Editing a minibinder against polyhydroxyalkanoic acid synthase

The target is polyhydroxyalkanoic acid synthase from Myxococcota, possibly a single domain of it: MGLKHEIHHGLEPDLAKKAIDKAMEAYSARFADYNPRFEWKSDSRGELGFKAKGVTVDGSIEIVGSKILVDLDVPFLLRVFKGKAMDVIDREVKKWVEKARNGEI

The starting design is an 83-residue minibinder: GEEEEELEEISEEELAKFLGSPELRELFREAMRAREEYKRNGGKDELEFLFKMFALMMEVASEGNPELEKKVKKFLERLFEEQ

A model of the two together, with the target as the first chain:
């Protein structure tokens, strides 16, 4: 199942990239039990993943102009989480964008 | 038919009774603790709550019990509407 969400960031691209880097660093530390991974594949697109109970979720995050695009490939069984997951992703990305805007990263 | 809808009324404790394995029951308790923590800290631990719910659903699916999957799914739908 594809879970896709767009967030407007209003940052310069380099600052948006730094915000993503700091977010992924924080999540890797906090959620280590889920084997999080993240790697930039181009200047603006990174691939991410995590694992829970032997199931891997893969996805990507991409900076396109003033938008951050998040795309997760989740098992179809987890479609009950779609709305909640999109809400959480929206809030988390906005949180890090605000931190970046305020010089807190 | 639909003689019984697992409507949004199944309680946390009632669902726990349908979780037949100790692993499922423990995972369910962990998920509920994560939800309480998320509520207590003003929503800051939302990702942990979500990860625990993912883990619960994946473990339920691995049991191969479609009836249980439906009950847990309906419970989670209700839980997510309580934002």
């Amino acid at each position: 199942m594809g879970l896709k969400h767009e967030i407007h960031h209003g940052l310069e691209p380099d600052l948006a990239k730094k915000a993503i880097d700091k977010a992924m660093e924080a999540y890797s530390a906090r959620f280590a039990d889920y084997n999080p991974r993240f790697e930039w594949k181009s200047d603006s697109r990174g691939e991410l993943g995590f694992k829970a109970k032997g199931v891997t979720v893969d996805g990507s995050i991409e900076i396109v102009g003033s938008k951050i695009l998040v795309d997760l490939d989740v098992p179809f069984l987890l479609r009950v989480f779609k709305g909640k997951a999109m809400d959480v992703i929206d809030r988390e990305v906005k949180k890090w964008v605000e931190k970046a805007r305020n010089g807190e990263i | 038919g639909e003689e019984e809808e697992e409507l949004e009324e199944i309680s946390e404790e009632e669902l726990a009774k349908f979780l037949g394995s100790p692993e499922l029951r423990e995972l369910f308790r962990e998920a509920m603790r994560a939800r309480e923590e998320y509520k207590r800290n003003g929503g800051k631990d939302e990702l942990e709550f979500l990860f625990k719910m993912f883990a619960l659903m994946m473990e339920v699916a691995s049991e191969g019990n479609p009836e249980l999957e439906k009950k847990v799914k309906k419970f989670l739908e209700r839980l997510f509407e309580e934002q």

All structures and changes in binding described here are computed predictions, unconfirmed by measurement.

Is the K73R variant predicted to bind more or less avidly than the reference, meaning the best design so far?

Result: More avidly, in the model, so K73R is carried forward. On the binder's fourth helix, Arg73 rests against target Val80 as the lysine did, although its charge lies near the like charge of target Arg79. Binder Leu50 gains contact with target Lys84, and binder Phe80 with target Val80. The benefit may come from this closer fit nearby.

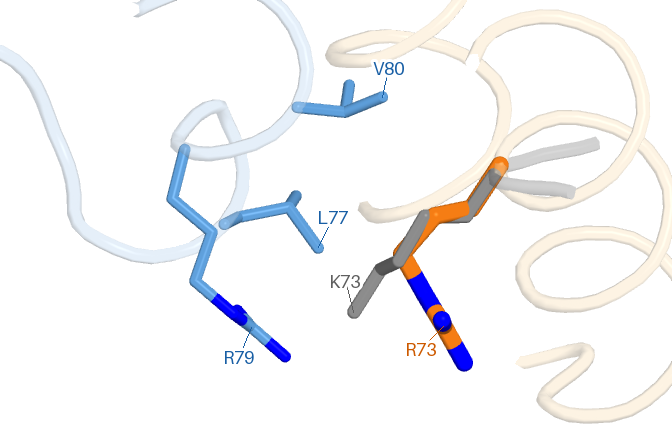
K73R beside target Leu77, Arg79 and Val80, with the old side chain gray, the new one orange and target residues blue. Throughout, dashed lines are the polar contacts of just the one model drawn; some don't hold up in repeat predictions, and the text doesn't count them.

How would you characterise the predicted impact of A55G/E69D/L76M on the bound state?

Result: The modelled complex is destabilised. In the binder's third helix, Gly55 only grazes target Lys53, which alanine lay against. In the fourth, the shorter Asp69 loses target Leu77, and Met76 keeps target Phe81 but lets go of Val80. Each edit thins the packing, so none can be singled out.

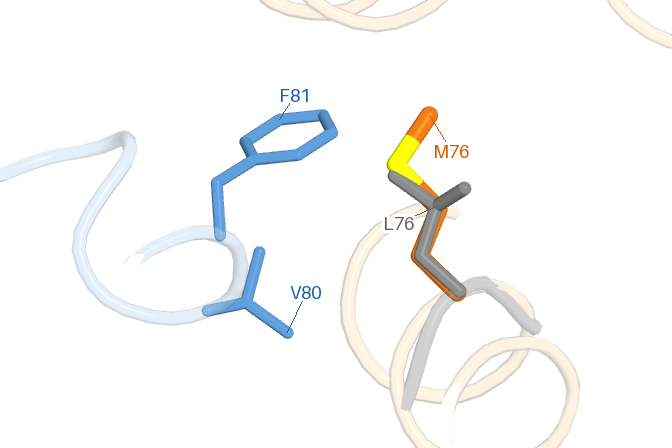
L76M with target Val80 and Phe81.

Is the E46Q/L76M/F80R variant likely to gain or lose affinity?

Result: It is predicted to lose a great deal. Binder Gln46, in the third helix, still touches target Val88 but lacks the glutamate's salt bridges to Lys84 and Arg91. Binder Arg80 exchanges the phenylalanine's packing against target Val80, Phe81 and Lys84 for a hydrogen bond to the Val80 backbone, and binder Met76 loses Phe81. Lost charge pairing and lost nonpolar contact probably both matter.

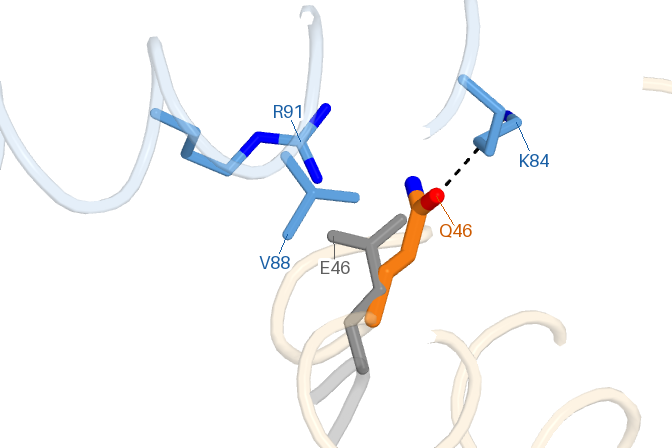
E46Q with target Lys84, Val88 and Arg91.

Is E46R/F80H predicted to raise affinity?

Result: No, predicted affinity falls sharply. The model cannot place this variant reliably, so its contacts are unknown. Plausibly, binder Arg46 is repelled by target Lys84 and Arg91, while the smaller, more polar His80 is a poor cover for target Val80 and Phe81.

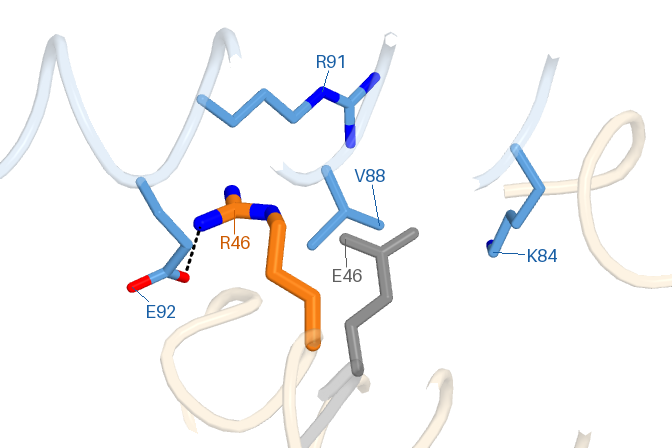
E46R with target Lys84, Val88, Arg91 and Glu92.

Should the F54E/E69A/F80M variant bind more or less avidly than the reference?

Result: Far less avidly, by prediction, and no dependable binding position emerges. In the reference, binder Phe54 sits mid-way along the third helix against target Phe50, Leu78 and Phe81, where burying a glutamate would be costly. The variant also removes the binder glutamate that reaches target Leu77 and the ring at binder position 80, so the loss may have several causes.

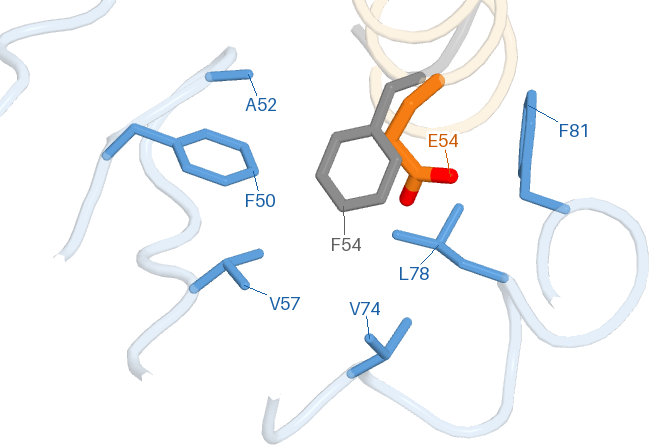
F54E, with the variant laid onto the earlier design's pose, among target Phe50, Ala52, Val57, Val74, Leu78 and Phe81.

What is A55D expected to do to the bound state?

Result: The bound state is predicted to be less stable. An acid beside target Lys53 looks attractive, but binder Asp55 merely leans on it, as alanine did, and forms no salt bridge. Binder Asp45 also loses its salt bridge to target Arg30. Aspartate favors helices less than alanine does, and it may shift this one unhelpfully.

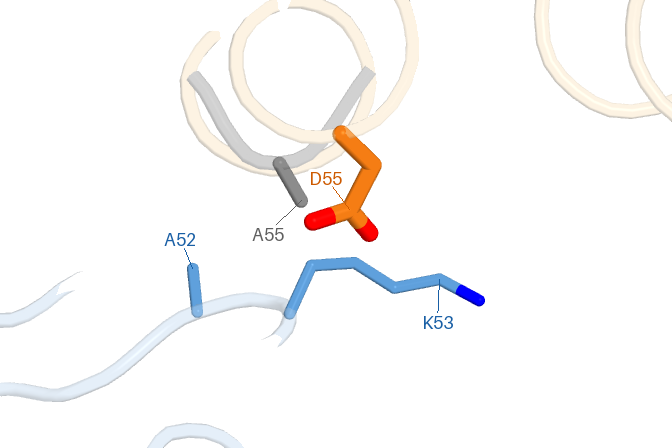
A55D with target Ala52 and Lys53.

Assess whether E46I/E48R/E69R is likely to gain or lose affinity.

Result: It is likely to lose affinity, the model suggests. Binder Ile46 keeps the contact with target Val88 but cannot pair with Lys84 or Arg91. Binder Arg48 settles against target Phe31, which the glutamate only brushed, while binder Arg69 nearly loses target Leu77. Swapping acids for neutral or positive groups probably suits this lysine- and arginine-rich surface poorly.

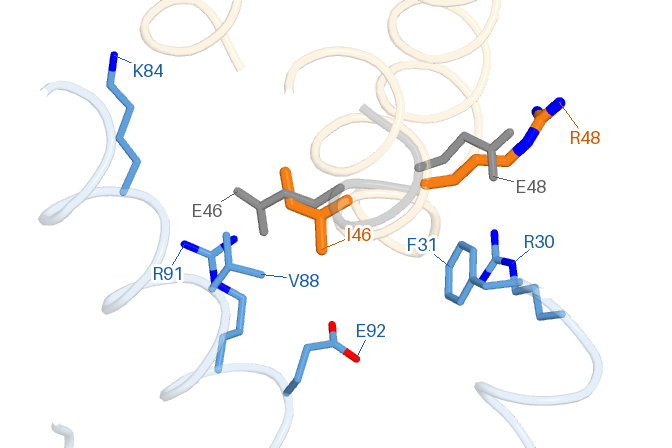
E46I/E48R with target Arg30, Phe31, Lys84, Val88, Arg91 and Glu92.

Does K44R/E69D improve predicted affinity?

Result: No, it lowers computed affinity. Binder Lys44, early in the third helix, makes a backbone hydrogen bond to target Arg30, whereas Arg44 holds no lasting contact. Binder Asp69 scarcely reaches target Leu77, and binder Met57 loses that leucine too. A new hydrogen bond from binder Tyr38 to target Lys84 apparently does not compensate.

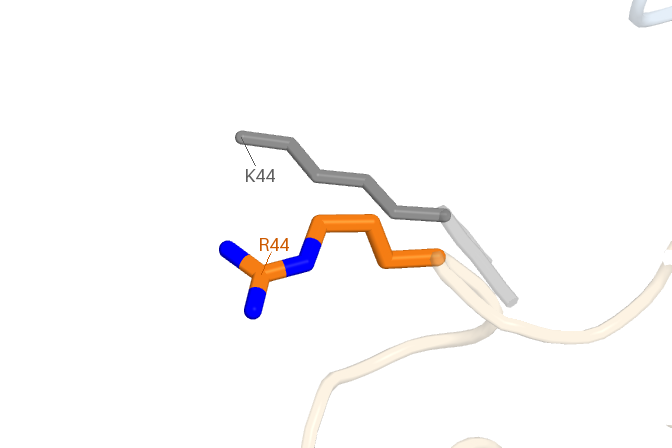
K44R, with no target residue near enough to be drawn.

Would you expect M57V/F80Y to bind more or less avidly than the reference?

Result: Less avidly, according to the prediction. Binder Val57, in the third helix, keeps target Leu77 and Leu78 but misses Phe81, which methionine reached. Binder Tyr80 keeps target Phe81 and Lys84 but loses Val80. Binder Phe54 also parts from Phe81, so weaker coverage of that ring may contribute.

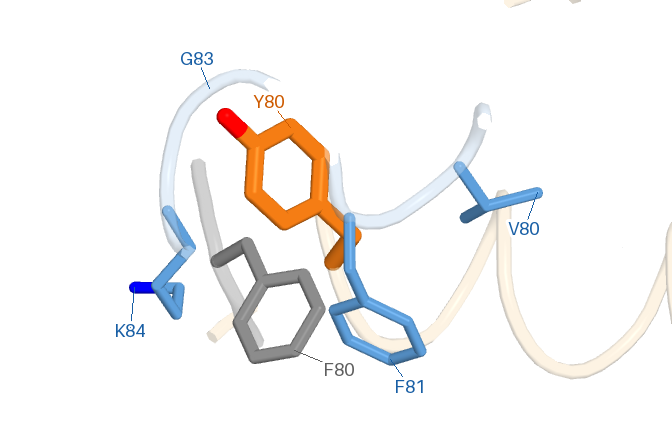
F80Y with target Val80, Phe81, Gly83 and Lys84.

How does R25K/L47I/M58I affect the modelled bound state?

Result: The modelled bound state is stabilised, and this variant becomes the reference. Binder Met58 touched target Val55 and Leu78, whereas Ile58 meets Ala52, Lys53, Val55 and Leu77. Binder Ile47 keeps target Phe31, Val88 and Glu92 while giving up Tyr27. Position 25, on the binder's second helix, has no persistent contact either way. The branched Ile58 may fit better between the target's strand and loops, but its effect is not isolated.

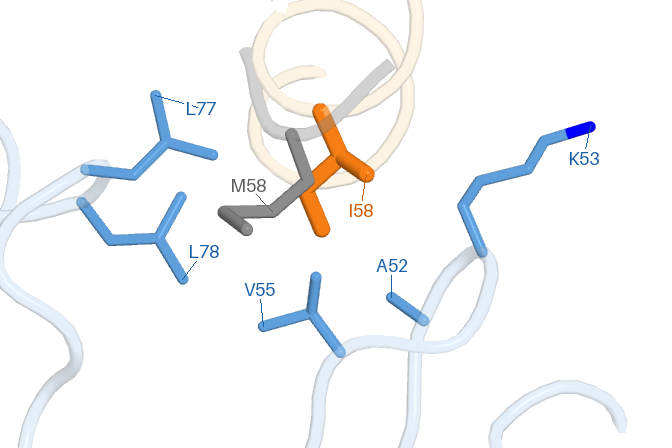
M58I with target Ala52, Lys53, Val55, Leu77 and Leu78.

Is D45N/E77L/F80Y likely to gain or lose affinity for the target?

Result: A loss is predicted. Neutral Asn45 on the binder gives up the salt bridge to target Arg30 and hardly touches it. Binder Leu77 lies against target Val80, as the glutamate already did, while binder Tyr80 and Leu76 lose that valine. The missing charge pair and looser packing are both plausible causes.

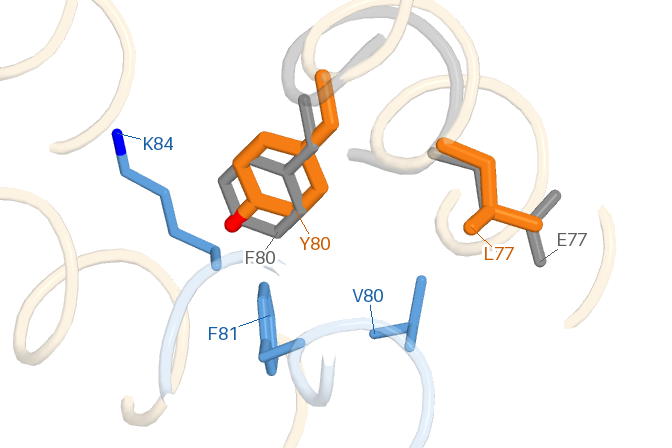
E77L/F80Y with target Val80, Phe81 and Lys84.

Is I58F predicted to be a gain-of-affinity substitution?

Result: No, modelled affinity drops. Binder Phe58 keeps target Val55 and Leu77 and adds Pro75 and Leu78, but leaves Ala52 and Lys53. Contacts gained elsewhere, including a hydrogen bond from binder Gln83 to target Lys84, do not rescue it. This lone edit suggests that the site prefers a compact branched side chain to a broad ring.

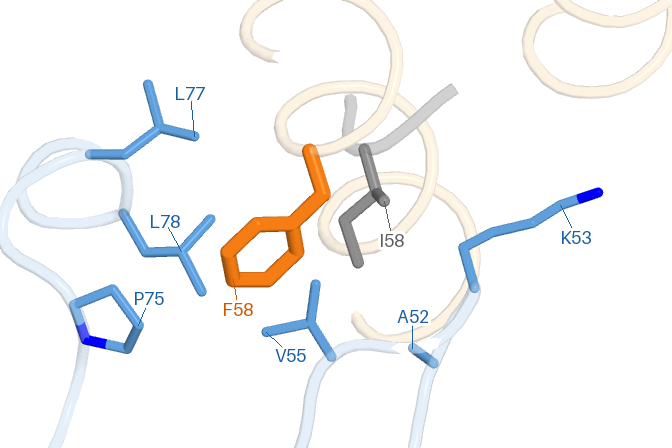
I58F with target Ala52, Lys53, Val55, Pro75, Leu77 and Leu78.

Is E48Q/L50F/A55P expected to bind more or less avidly than the reference?

Result: Much less avidly, in the calculation, which finds no trustworthy arrangement of the complex. Proline at binder position 55 would probably disrupt the main contact helix, and binder Phe50 could crowd target Lys84 and Val88 where leucine fits. Binder Glu48 makes only glancing contact with target Phe31, so its replacement seems a less likely cause.

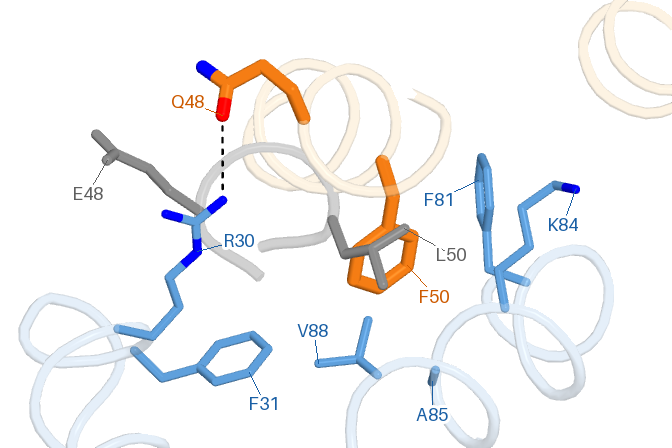
E48Q/L50F with target Arg30, Phe31, Phe81, Lys84, Ala85 and Val88.

How would you describe the predicted effect of G1S/F54I on the bound state?

Result: The complex is predicted to be more stable, and both edits join the reference. The binder's first residue has no regular target contact as glycine or serine. Binder Ile54 keeps target Leu78 and Phe81 but no longer reaches Phe50, and binder Glu69 regains target Leu77, lost with R25K/L47I/M58I. A smaller nonpolar side chain may let the helices seat better, although F54I is not tried alone.

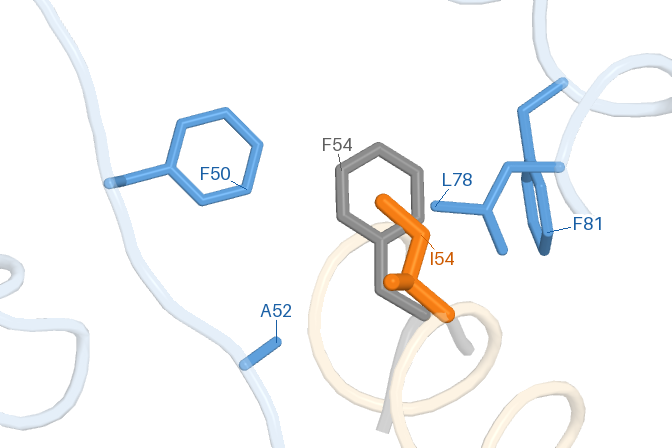
F54I with target Phe50, Ala52, Leu78 and Phe81.

On this reference, is A55D likely to gain or lose affinity?

Result: It is predicted to lose heavily. Binder Asp55 stays against target Lys53 and adds a hydrogen bond to Tyr34. However, binder Lys44 and Asp45 lose their bonds to target Arg30, and binder Ile47 loses target Glu92. As before, aspartate here seems to unsettle the start of the third helix, at a cost the new bond cannot repay.

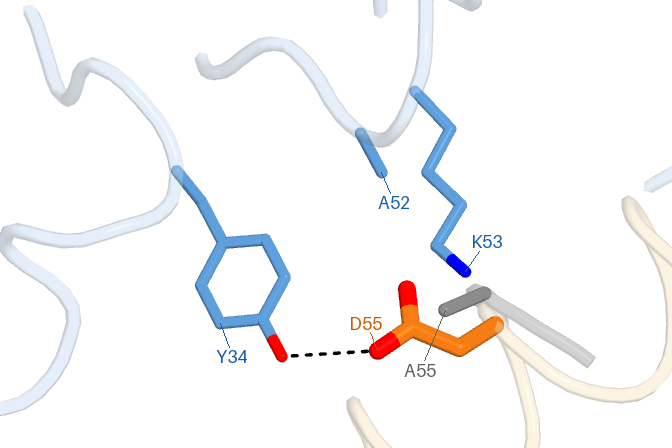
A55D with target Tyr34, Ala52 and Lys53.

Does F51M/M57V raise affinity in the model?

Result: No, it reduces predicted affinity. Binder Met51 still meets target Phe31, Tyr34 and Phe50, and binder Val57 this time keeps target Leu77, Leu78 and Phe81. Binder Ala61 loses target Leu77, while binder Ile47 gains Tyr27. These small shifts explain little; the smaller side chains may simply fill their sites less well.

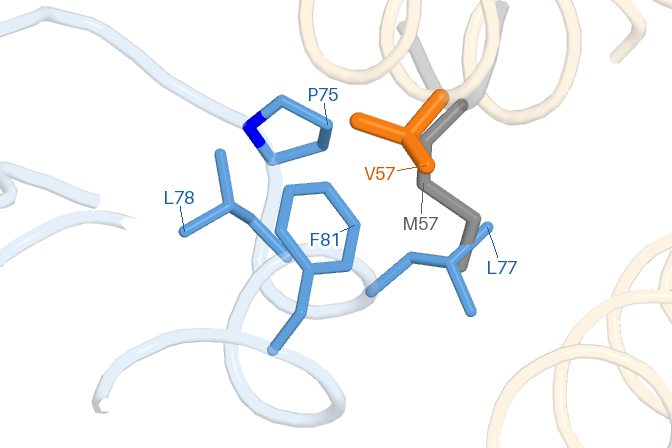
M57V, with the old binder laid onto the new pose, beside target Pro75, Leu77, Leu78 and Phe81.

Should E2D/F28H/V72A bind more or less avidly than the reference?

Result: Less avidly, by prediction. None of these binder positions touches the target consistently, before or after, so direct contacts do not explain the result. Binder Lys44 loses its backbone hydrogen bond to target Arg30. Replacing Phe28 and Val72, in the binder's second and fourth helices, might weaken its own core.

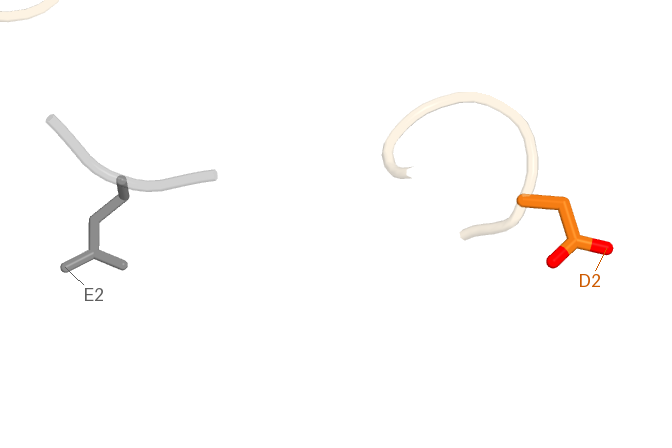
E2D, with the old binder laid onto the new pose and no target residue close enough to draw.

What is the computed impact of M53Y/A55D/I58F on the bound state?

Result: The modelled bound state is strongly destabilised, and no reliable docking is found. A55D and I58F have each fared worse alone. Tyrosine also puts a bulky ring where binder Met53 meets target Phe81, but its share of the loss cannot be separated.

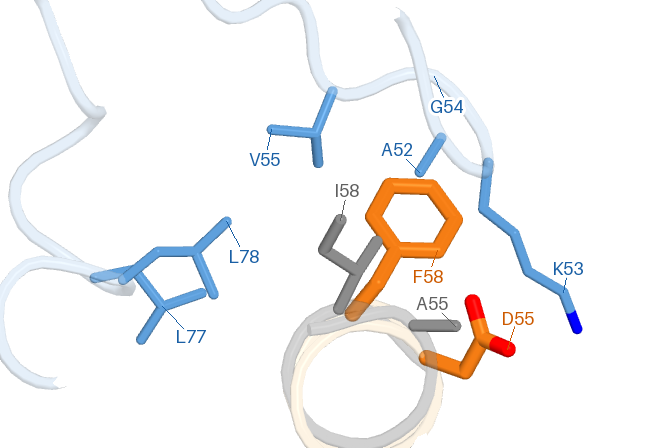
A55D/I58F with target Ala52, Lys53, Gly54, Val55, Leu77 and Leu78.

The best design overall carries G1S/R25K/L47I/F54I/M58I/K73R. It has a confidently modelled interface and is predicted to bind far better than the starting design.

Its sequence is: SEEEEELEEISEEELAKFLGSPELKELFREAMRAREEYKRNGGKDEIEFLFKMIALMIEVASEGNPELEKKVRKFLERLFEEQ

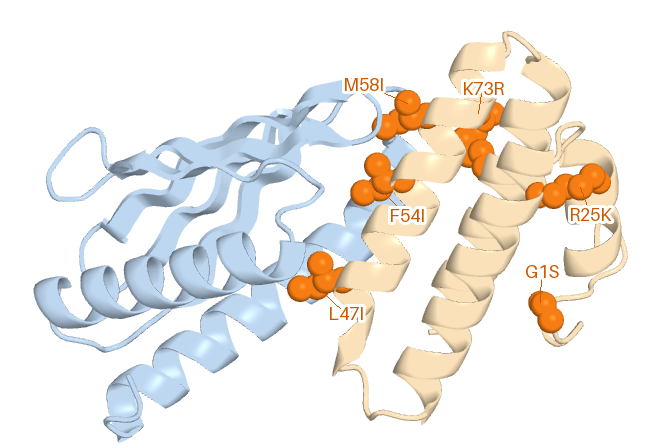
The whole final complex, with the target pale blue, the binder pale orange and side chains that differ from the start as orange spheres.

What does this target want from a binder? The predictions favor a nonpolar stripe along the binder's third helix. Ile47 and Leu50 cover target Val88, and Phe51 sits among target Phe31, Tyr34 and Phe50. Binder Met53, Ile54, Met57 and Ile58 together cover the patch around target Leu77, Leu78 and Phe81. Isoleucine appears to suit binder positions 47, 54 and 58, although each arrives alongside other edits, and position 55 does best as alanine. On the binder's fourth helix, the models favor Arg73, Leu76 and Phe80 around target Val80 and Phe81, with Glu69 reaching Leu77.

Around that stripe, the predictions favor acids that pair with the target's basic residues: binder Asp45 with Arg30, and binder Glu46 with Lys84 and Arg91. The final model also pairs binder Glu59 with target Lys53.

The clearest things to avoid, from single edits, are aspartate at binder position 55 and phenylalanine at 58. Combined edits also argue against removing the acids at 45 and 46, burying a charge at 54, putting proline in the contact helix, shrinking Phe51 or Met57, and replacing Phe80.